# Antibody recognition of a putative death-on-curing protein

The target, a putative death-on-curing protein from Bacillales: MVYYLTAEEIIFLHYTIMEMYDDAEQAGIKFPDKFAWMLERPKTKLFGEEQFPSIIEKACCYYHSIATGHIFHNGNKRTALAVFVTFLDLNGYELTMTNKEAEDFTVYLAEDAKFRGNDCIQHLVRELKDYIRPIQKQKE

The starting antibody Fv: VH: EVQLEQSGAELMKPGASVKISCKATGYSITDYAIEWIKQRPGHSLEWIGEISLQFNVIYYNEKVKGKVTFTADASSNTAYMQLSSLTSEDSAVYYCARMNRKDFYWGQGTTLTVSS VL: DIELTQSPATLSVTPGDSVSLSCRASQSVSNSLHWYQQKSHESPRLLIKYASTLVSGIPSRFSGSGSGTDFTLSINSVETEDFGVYFCQQSYLDPWTFGGGTKLDIK

Here is the predicted structure of the unmutated complex.
Amino acid sequence: MVYYLTAEEIIFLHYTIMEMYDDAEQAGIKFPDKFAWMLERPKTKLFGEEQFPSIIEKACCYYHSIATGHIFHNGNKRTALAVFVTFLDLNGYELTMTNKEAEDFTVYLAEDAKFRGNDCIQHLVRELKDYIRPIQKQKE
Amino acid sequence: EVQLEQSGAELMKPGASVKISCKATGYSITDYAIEWIKQRPGHSLEWIGEISLQFNVIYYNEKVKGKVTFTADASSNTAYMQLSSLTSEDSAVYYCARMNRKDFYWGQGTTLTVSS
Amino acid sequence: DIELTQSPATLSVTPGDSVSLSCRASQSVSNSLHWYQQKSHESPRLLIKYASTLVSGIPSRFSGSGSGTDFTLSINSVETEDFGVYFCQQSYLDPWTFGGGTKLDIK
């Protein structure tokens, strides 16, 4: 069972990130239609078939949409990374990058032409899979 | 140590199907993706696609869509590639490989000959 | 698809010569370009990963340079075991693609 992030959770993450960087004045959704699409993208079905059936594909949908979509007035890269890491964690995975590596990768995702074309989620998945591992959980 | 051991050479007739195996030792195939690669005699290598059991993800080169099917069996630690509706264009050496940023491991190759 | 063009197609040399092999991409592949050696009836052997990183166990006479679209594999003082076919491969975009190869031959 996949835990999808709600609008409220993503908005909470966004404002939390903006406050942490002393940028709360620049917080908020700039394009509500893009925000709505970002929420639905990981659930996309064509002819009854999920287009992003795996956890990593769904995580990359959030990551890509927020990092490249200009959804928020500011803080899109920082919010994208926070949402990506949070979605992975809630679904039993962790990103093994250092903070610096993750920040640099987020800039690369936002800027590189590789991620603006067809199959951008496939390309993102294939680059990130070496940095994503299952969380080792103790007895509950 | 990591090794990828492939099934033996195959001689097939046009229109048949064949399944090539790639058995991993030294690690679990649930932990890393497997790439499949084709090389026709005297030609360069062609990427066929990737299977990842870790994430339940399969990607095919569009040029081979409908020709190949990837499967794997975690209990035998073996990946498979099935080719269908064989033609002489399918005659090649086929490799499985594990390729990531850190390490590149190649199987020894499986020669497929399709002749009428 | 990203096309990789290797030149020359064949290079005939005497052991001890130094050589450079070219690989040109049809669009930028950043540093995601790798070099392989393949001998008759063998699987490819990785020499250089990510344009310039020498793989452990590969002789230091091999080196790689370049980024973006233009890449070079250099062999300083070729040895008899270096004869074979050399391929470049990009891992920047799917489908991963390989160059047509350069055959390094005995003169």

The site centered on a target helix bearing Q122, H123, V125, R126 and K129. Heavy E35, heavy E50 and light D94 formed salt bridges with target R126, while heavy F55 lay against target I56, Y93, K129 and I132. Light CDR3 also reached the target loop carrying D112 and K114.

All structures and binding outcomes here came from computation rather than experiment. Numbering is sequential along each chain. Each design was made from and compared with the reference, the best design up to that point.

## 1. Heavy N100T/R101K

In heavy CDR3, N100 grazed target D130, and R101 hydrogen-bonded to target Y131 and rested against it. The variant was predicted to bind more favorably than the starting Fv and became the reference.

Heavy T100 packed against target D130, while heavy K101 stayed on target Y131 and formed a salt bridge with E127. Heavy Y59 also gained a hydrogen bond to target E57. Closer packing and charge pairing plausibly helped, though neither mutation was tested alone.

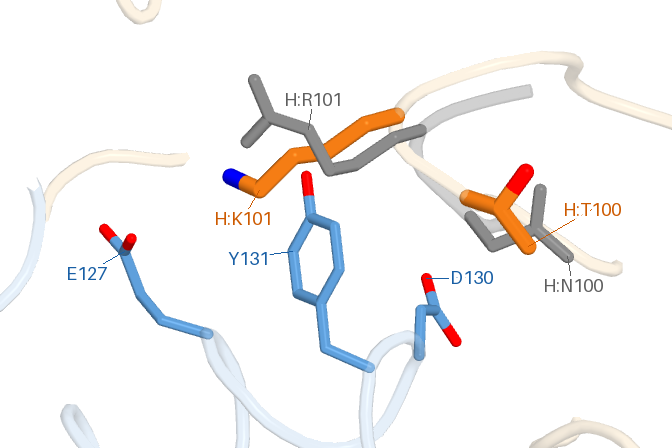
Heavy N100T/R101K near target E127, D130 and Y131, with old side chains gray, new ones orange and target residues blue. Here and below, any dashes link polar atoms that lie close in one sampled model; the text follows the consensus of the predictions, so the two can differ.

## 2. Heavy Y59F/M99R, light Y92K/D94Q

Heavy Y59 hydrogen-bonded to target E57, and heavy M99 brushed D130. Light Y92 engaged target D112 and K114, and light D94 engaged Q122, H123 and R126. After these mutations, the Fv was predicted to hold the target far more loosely than the reference did.

No reliable pose emerged. Removing a hydrogen-bonding hydroxyl and an acidic partner of target R126 may have contributed.

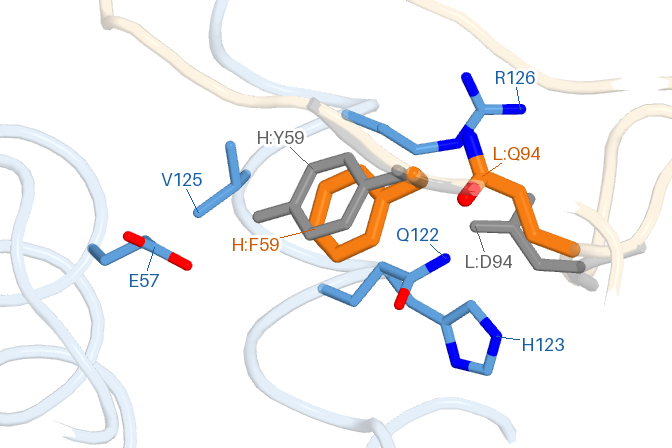
Heavy Y59F and light D94Q, laid onto the reference pose, near target E57, Q122, H123 and R126.

## 3. Heavy F55M/Y59L, light L93Q/W96E

Heavy F55 covered the patch around target I56, and heavy Y59 lay across target Q122, V125 and R126. Light L93 touched target K114 and H123, and light W96 touched R126. The prediction flagged this design as probably much looser than the reference.

Three aromatic contacts had been replaced at once, but without a dependable pose the cause remained unclear.

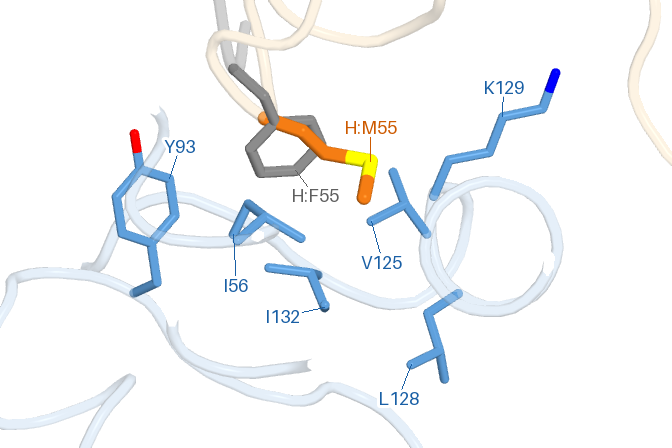
Heavy F55M among target I56, Y93, K129 and I132.

## 4. Heavy Y32D, light L93E

Heavy Y32, in CDR1, skimmed target D130, while light L93 leaned on target K114 and H123. The modelled variant bound the target far less readily.

It could not be placed with confidence. One new carboxylate may have been repelled by target D130, and the other may have spoiled the leucine's nonpolar packing.

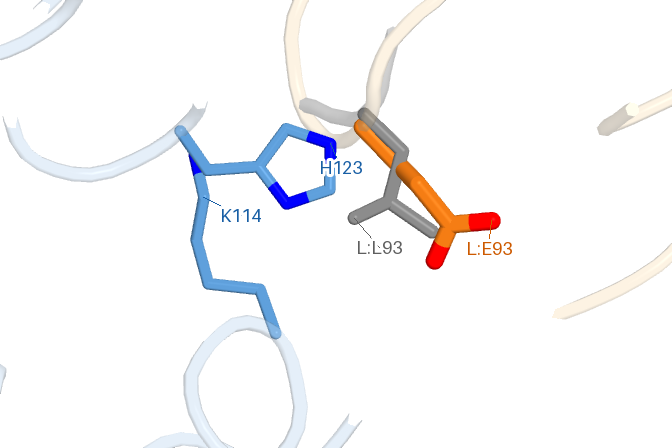
Light L93E, laid onto the reference pose, beside target K114 and H123.

## 5. Heavy F55L

The ring of heavy F55, in CDR2, contacted target I56, Y93, K129 and I132. The predicted effect on affinity was beneficial, and this design became the reference.

Leucine kept target I56, K129 and I132 but lost Y93, and heavy A33 lost its contact with target K129. Those losses did not explain the gain; a smaller, branched side chain may simply have fitted the largely aliphatic patch better.

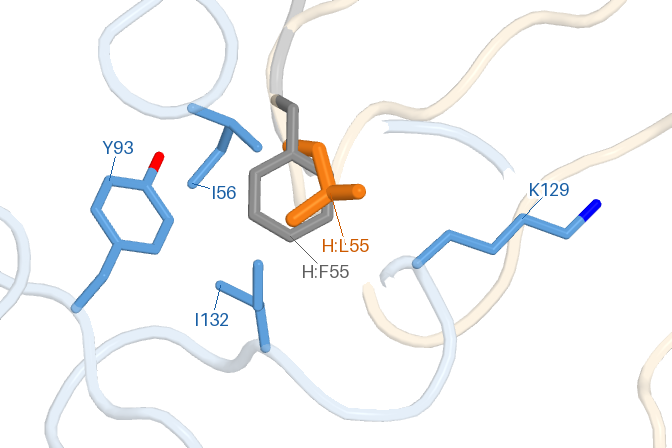
Heavy F55L with target I56, Y93, K129 and I132.

## 6. Heavy N56D

Heavy N56, in CDR2, only just reached target S54. There was reason to expect binding neither stronger nor weaker, so the reference stayed.

The aspartate made glancing contact with target S54 and Y93. It was probably too peripheral for its charge to matter.

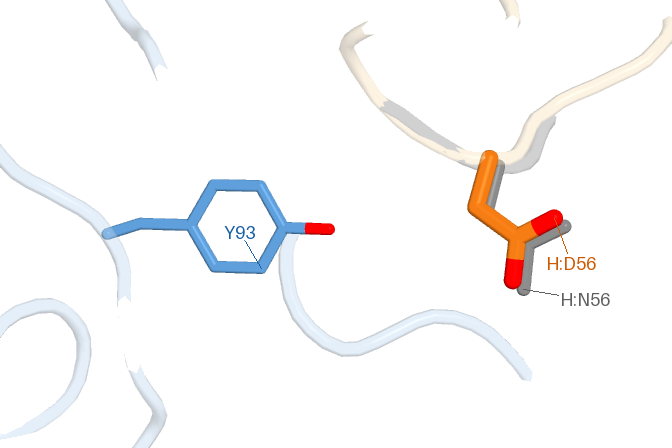
Heavy N56D near target Y93.

## 7. Heavy D31N/E35Y/T100Y, light Y92I

Heavy D31 made a backbone hydrogen bond to target R133, heavy E35 paired with target R126 and K129, and heavy T100 touched target D130. Light Y92 held target D112 and K114. In the modelled complex, the variant was predicted to bind far less favorably than the reference.

The pose was uncertain. Losing the salt bridges of heavy E35 was a likely cost, though inseparable from the other mutations.

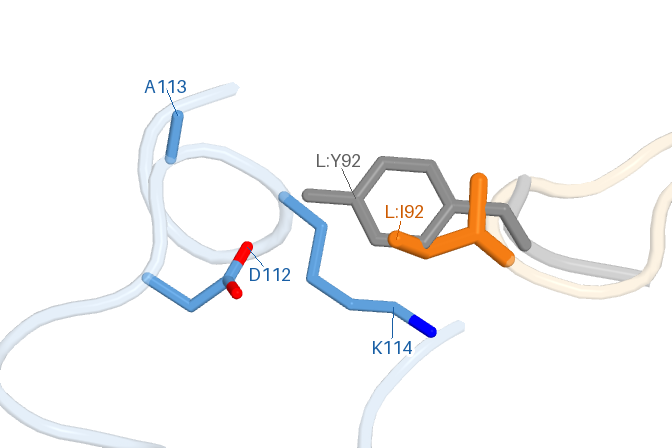
Light Y92I, laid onto the reference pose, beside target D112, A113 and K114.

## 8. Heavy L55F, light W96F

Heavy L55 sat against target I56, K129 and I132, and light W96 against target R126. After both became phenylalanine, the predicted hold on the target was much looser than that of the reference.

No trustworthy pose was found. Undoing the mutation of design 5 probably hurt, while the part played by the smaller ring at light 96 remained unknown.

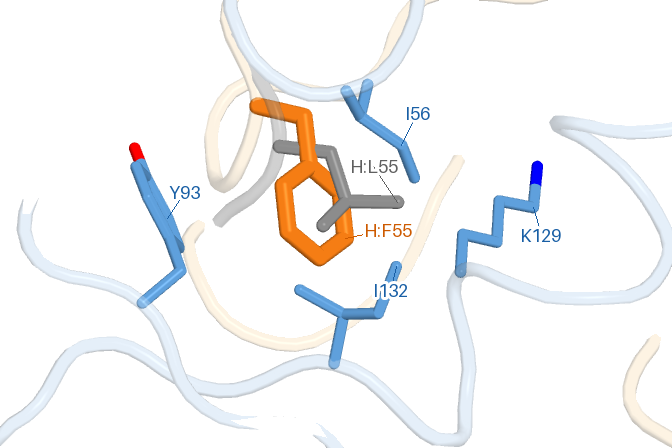
Heavy L55F with target I56, Y93, K129 and I132.

## 9. Heavy Y32W/L55S

Heavy Y32 brushed target D130 and R133, while heavy L55 spanned target I56, K129 and I132. The computation marked this design as probably far looser than the reference.

Heavy W32 settled against target D130 and heavy A33 regained K129, but heavy S55 reached only target I56. Heavy K101 also lost its backbone hydrogen bond to target D130. Serine was probably too small and polar for the patch, although the tryptophan may have shared responsibility.

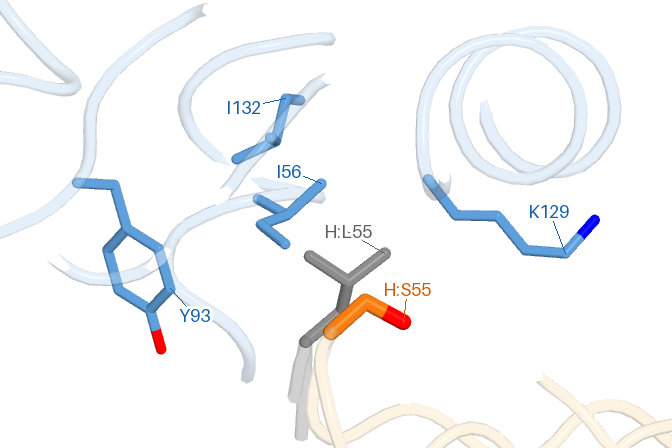
Heavy L55S with target I56, Y93, K129 and I132.

## 10. Heavy Y59H, light W96Y

Heavy Y59 hydrogen-bonded to target E57 and covered Q122, V125 and R126; light W96 also flanked target R126. The variant was predicted to bind much less readily.

Heavy H59 retained only target Q122, now with a hydrogen bond, and light Y96 added a hydrogen bond to target R126. Heavy E50 lost its packing on target R126, light Y92 its packing on D112, and light D94 its backbone bond to H123. The new hydrogen bonds apparently could not offset this wider loosening.

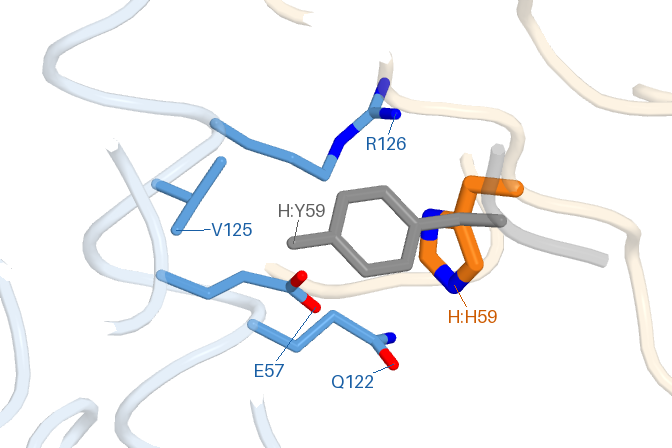
Heavy Y59H with target E57, Q122, V125 and R126.

## 11. Heavy L55W

Heavy L55 rested on target I56, K129 and I132. The computed effect of tryptophan on affinity was strongly detrimental.

The indole touched target I56, Y93 and I132 but not K129, and heavy K101 again lost its backbone bond to target D130. The extra bulk may have shifted the Fv on the site.

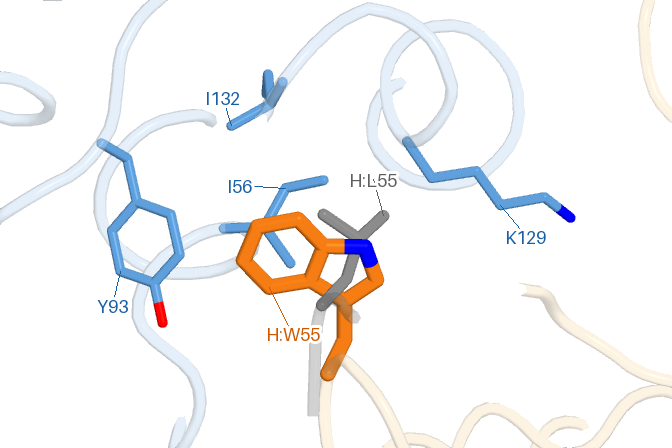
Heavy L55W with target I56, Y93, K129 and I132.

## 12. Heavy L55W/Y59Q/T100W, light D94Y

Heavy L55, Y59 and T100 contacted the target's I56 patch, central helix and D130, respectively, while light D94 paired with target R126. There was reason to expect far weaker binding.

No pose could be trusted. The design combined a tryptophan already unfavorable at heavy 55 with the removal of a salt bridge, and both may have mattered.

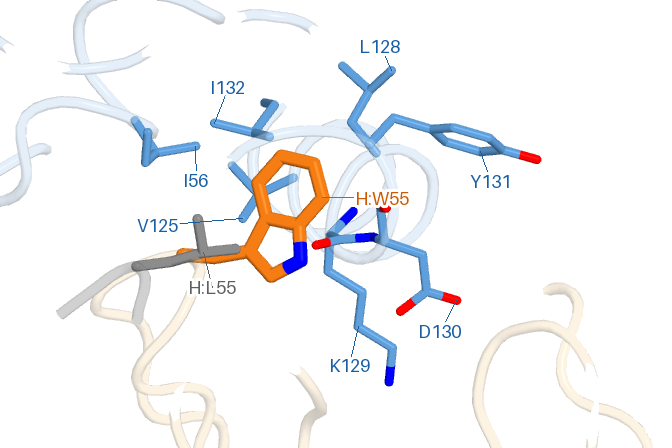
Heavy L55W, laid onto the reference pose, among target I56, V125, K129 and I132.

## 13. Heavy Q54L/L55F

Heavy Q54 hydrogen-bonded through its backbone to target Y93 and through its side chain to the backbone of target I132, which heavy L55 also touched. The variant's computed binding was less favorable than that of the reference.

Heavy L54 kept the bond to target Y93 but traded the other for packing on P134. Heavy F55 recovered its original contacts. Given design 5, the return of phenylalanine could have accounted for the decline.

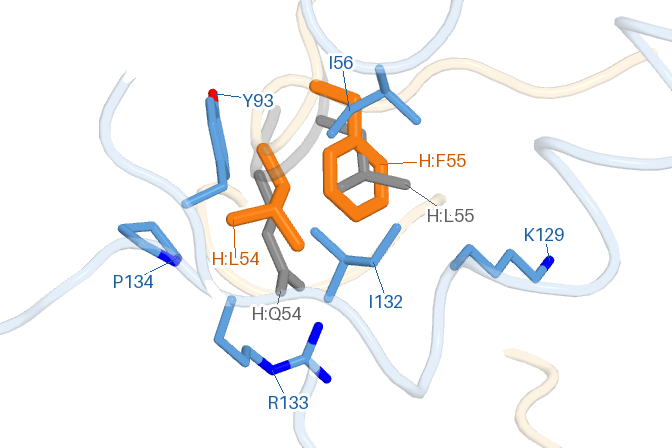
Heavy Q54L/L55F with target I56, Y93, I132 and P134.

## 14. Heavy Q54N/N56D, light S91V/W96E

Heavy Q54 hydrogen-bonded to target Y93 and I132, and heavy N56 grazed target S54. Light S91 had no lasting target contact, and light W96 lay against target R126. After these mutations, the Fv was predicted to hold the target more tightly, and it became the reference.

Light E96 formed a salt bridge with target R126, and heavy N54 exchanged the hydrogen bonds for packing on target P134. Heavy D56 remained marginal, and light V91 made no steady contact. The added charge pair was a plausible cause, but it was never isolated, and light W96E had also been part of design 3.

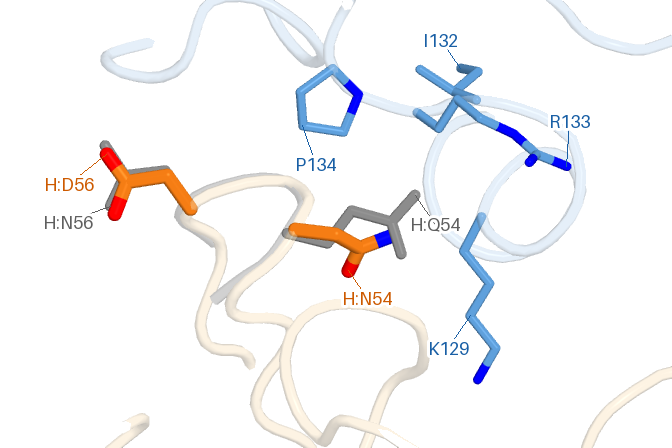
Heavy Q54N/N56D with target K129, I132, R133 and P134.

## What the target favored

Design 14 was the best overall, with far better predicted binding than the start. It carried heavy Q54N/F55L/N56D/N100T/R101K and light S91V/W96E.

Its sequence: VH: EVQLEQSGAELMKPGASVKISCKATGYSITDYAIEWIKQRPGHSLEWIGEISLNLDVIYYNEKVKGKVTFTADASSNTAYMQLSSLTSEDSAVYYCARMTKKDFYWGQGTTLTVSS VL: DIELTQSPATLSVTPGDSVSLSCRASQSVSNSLHWYQQKSHESPRLLIKYASTLVSGIPSRFSGSGSGTDFTLSINSVETEDFGVYFCQQVYLDPETFGGGTKLDIK

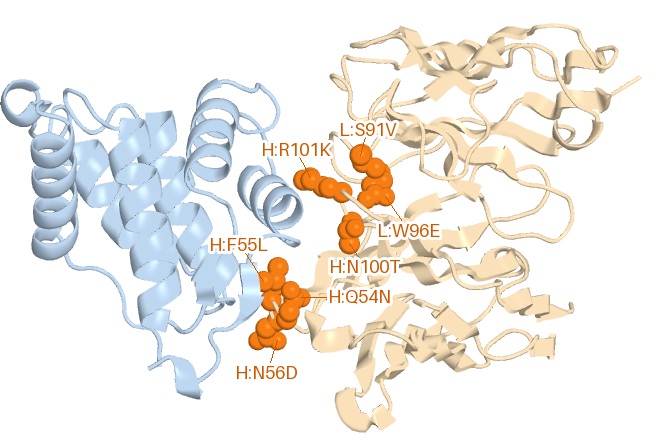
The final complex, with the target pale blue, the Fv pale orange and side chains that differ from the start as orange spheres.

The predictions favored acidic side chains around target R126, supplied by heavy E35 and E50 and light D94 and E96, with the heavy pair also engaging target K129. They favored a medium-sized aliphatic residue at heavy 55, against target I56 and I132, and the pairing of heavy T100 and K101 against target E127, D130 and Y131. Heavy Y59, light Y92 and light L93 persisted in every improved design, although their replacements were only tried in combinations.

The predictions argued against aromatic bulk at heavy 55 and, less directly, against serine there. Combinations that removed an acidic partner of target R126, or the tyrosine at heavy 59 or light 92, consistently had much weaker predicted binding.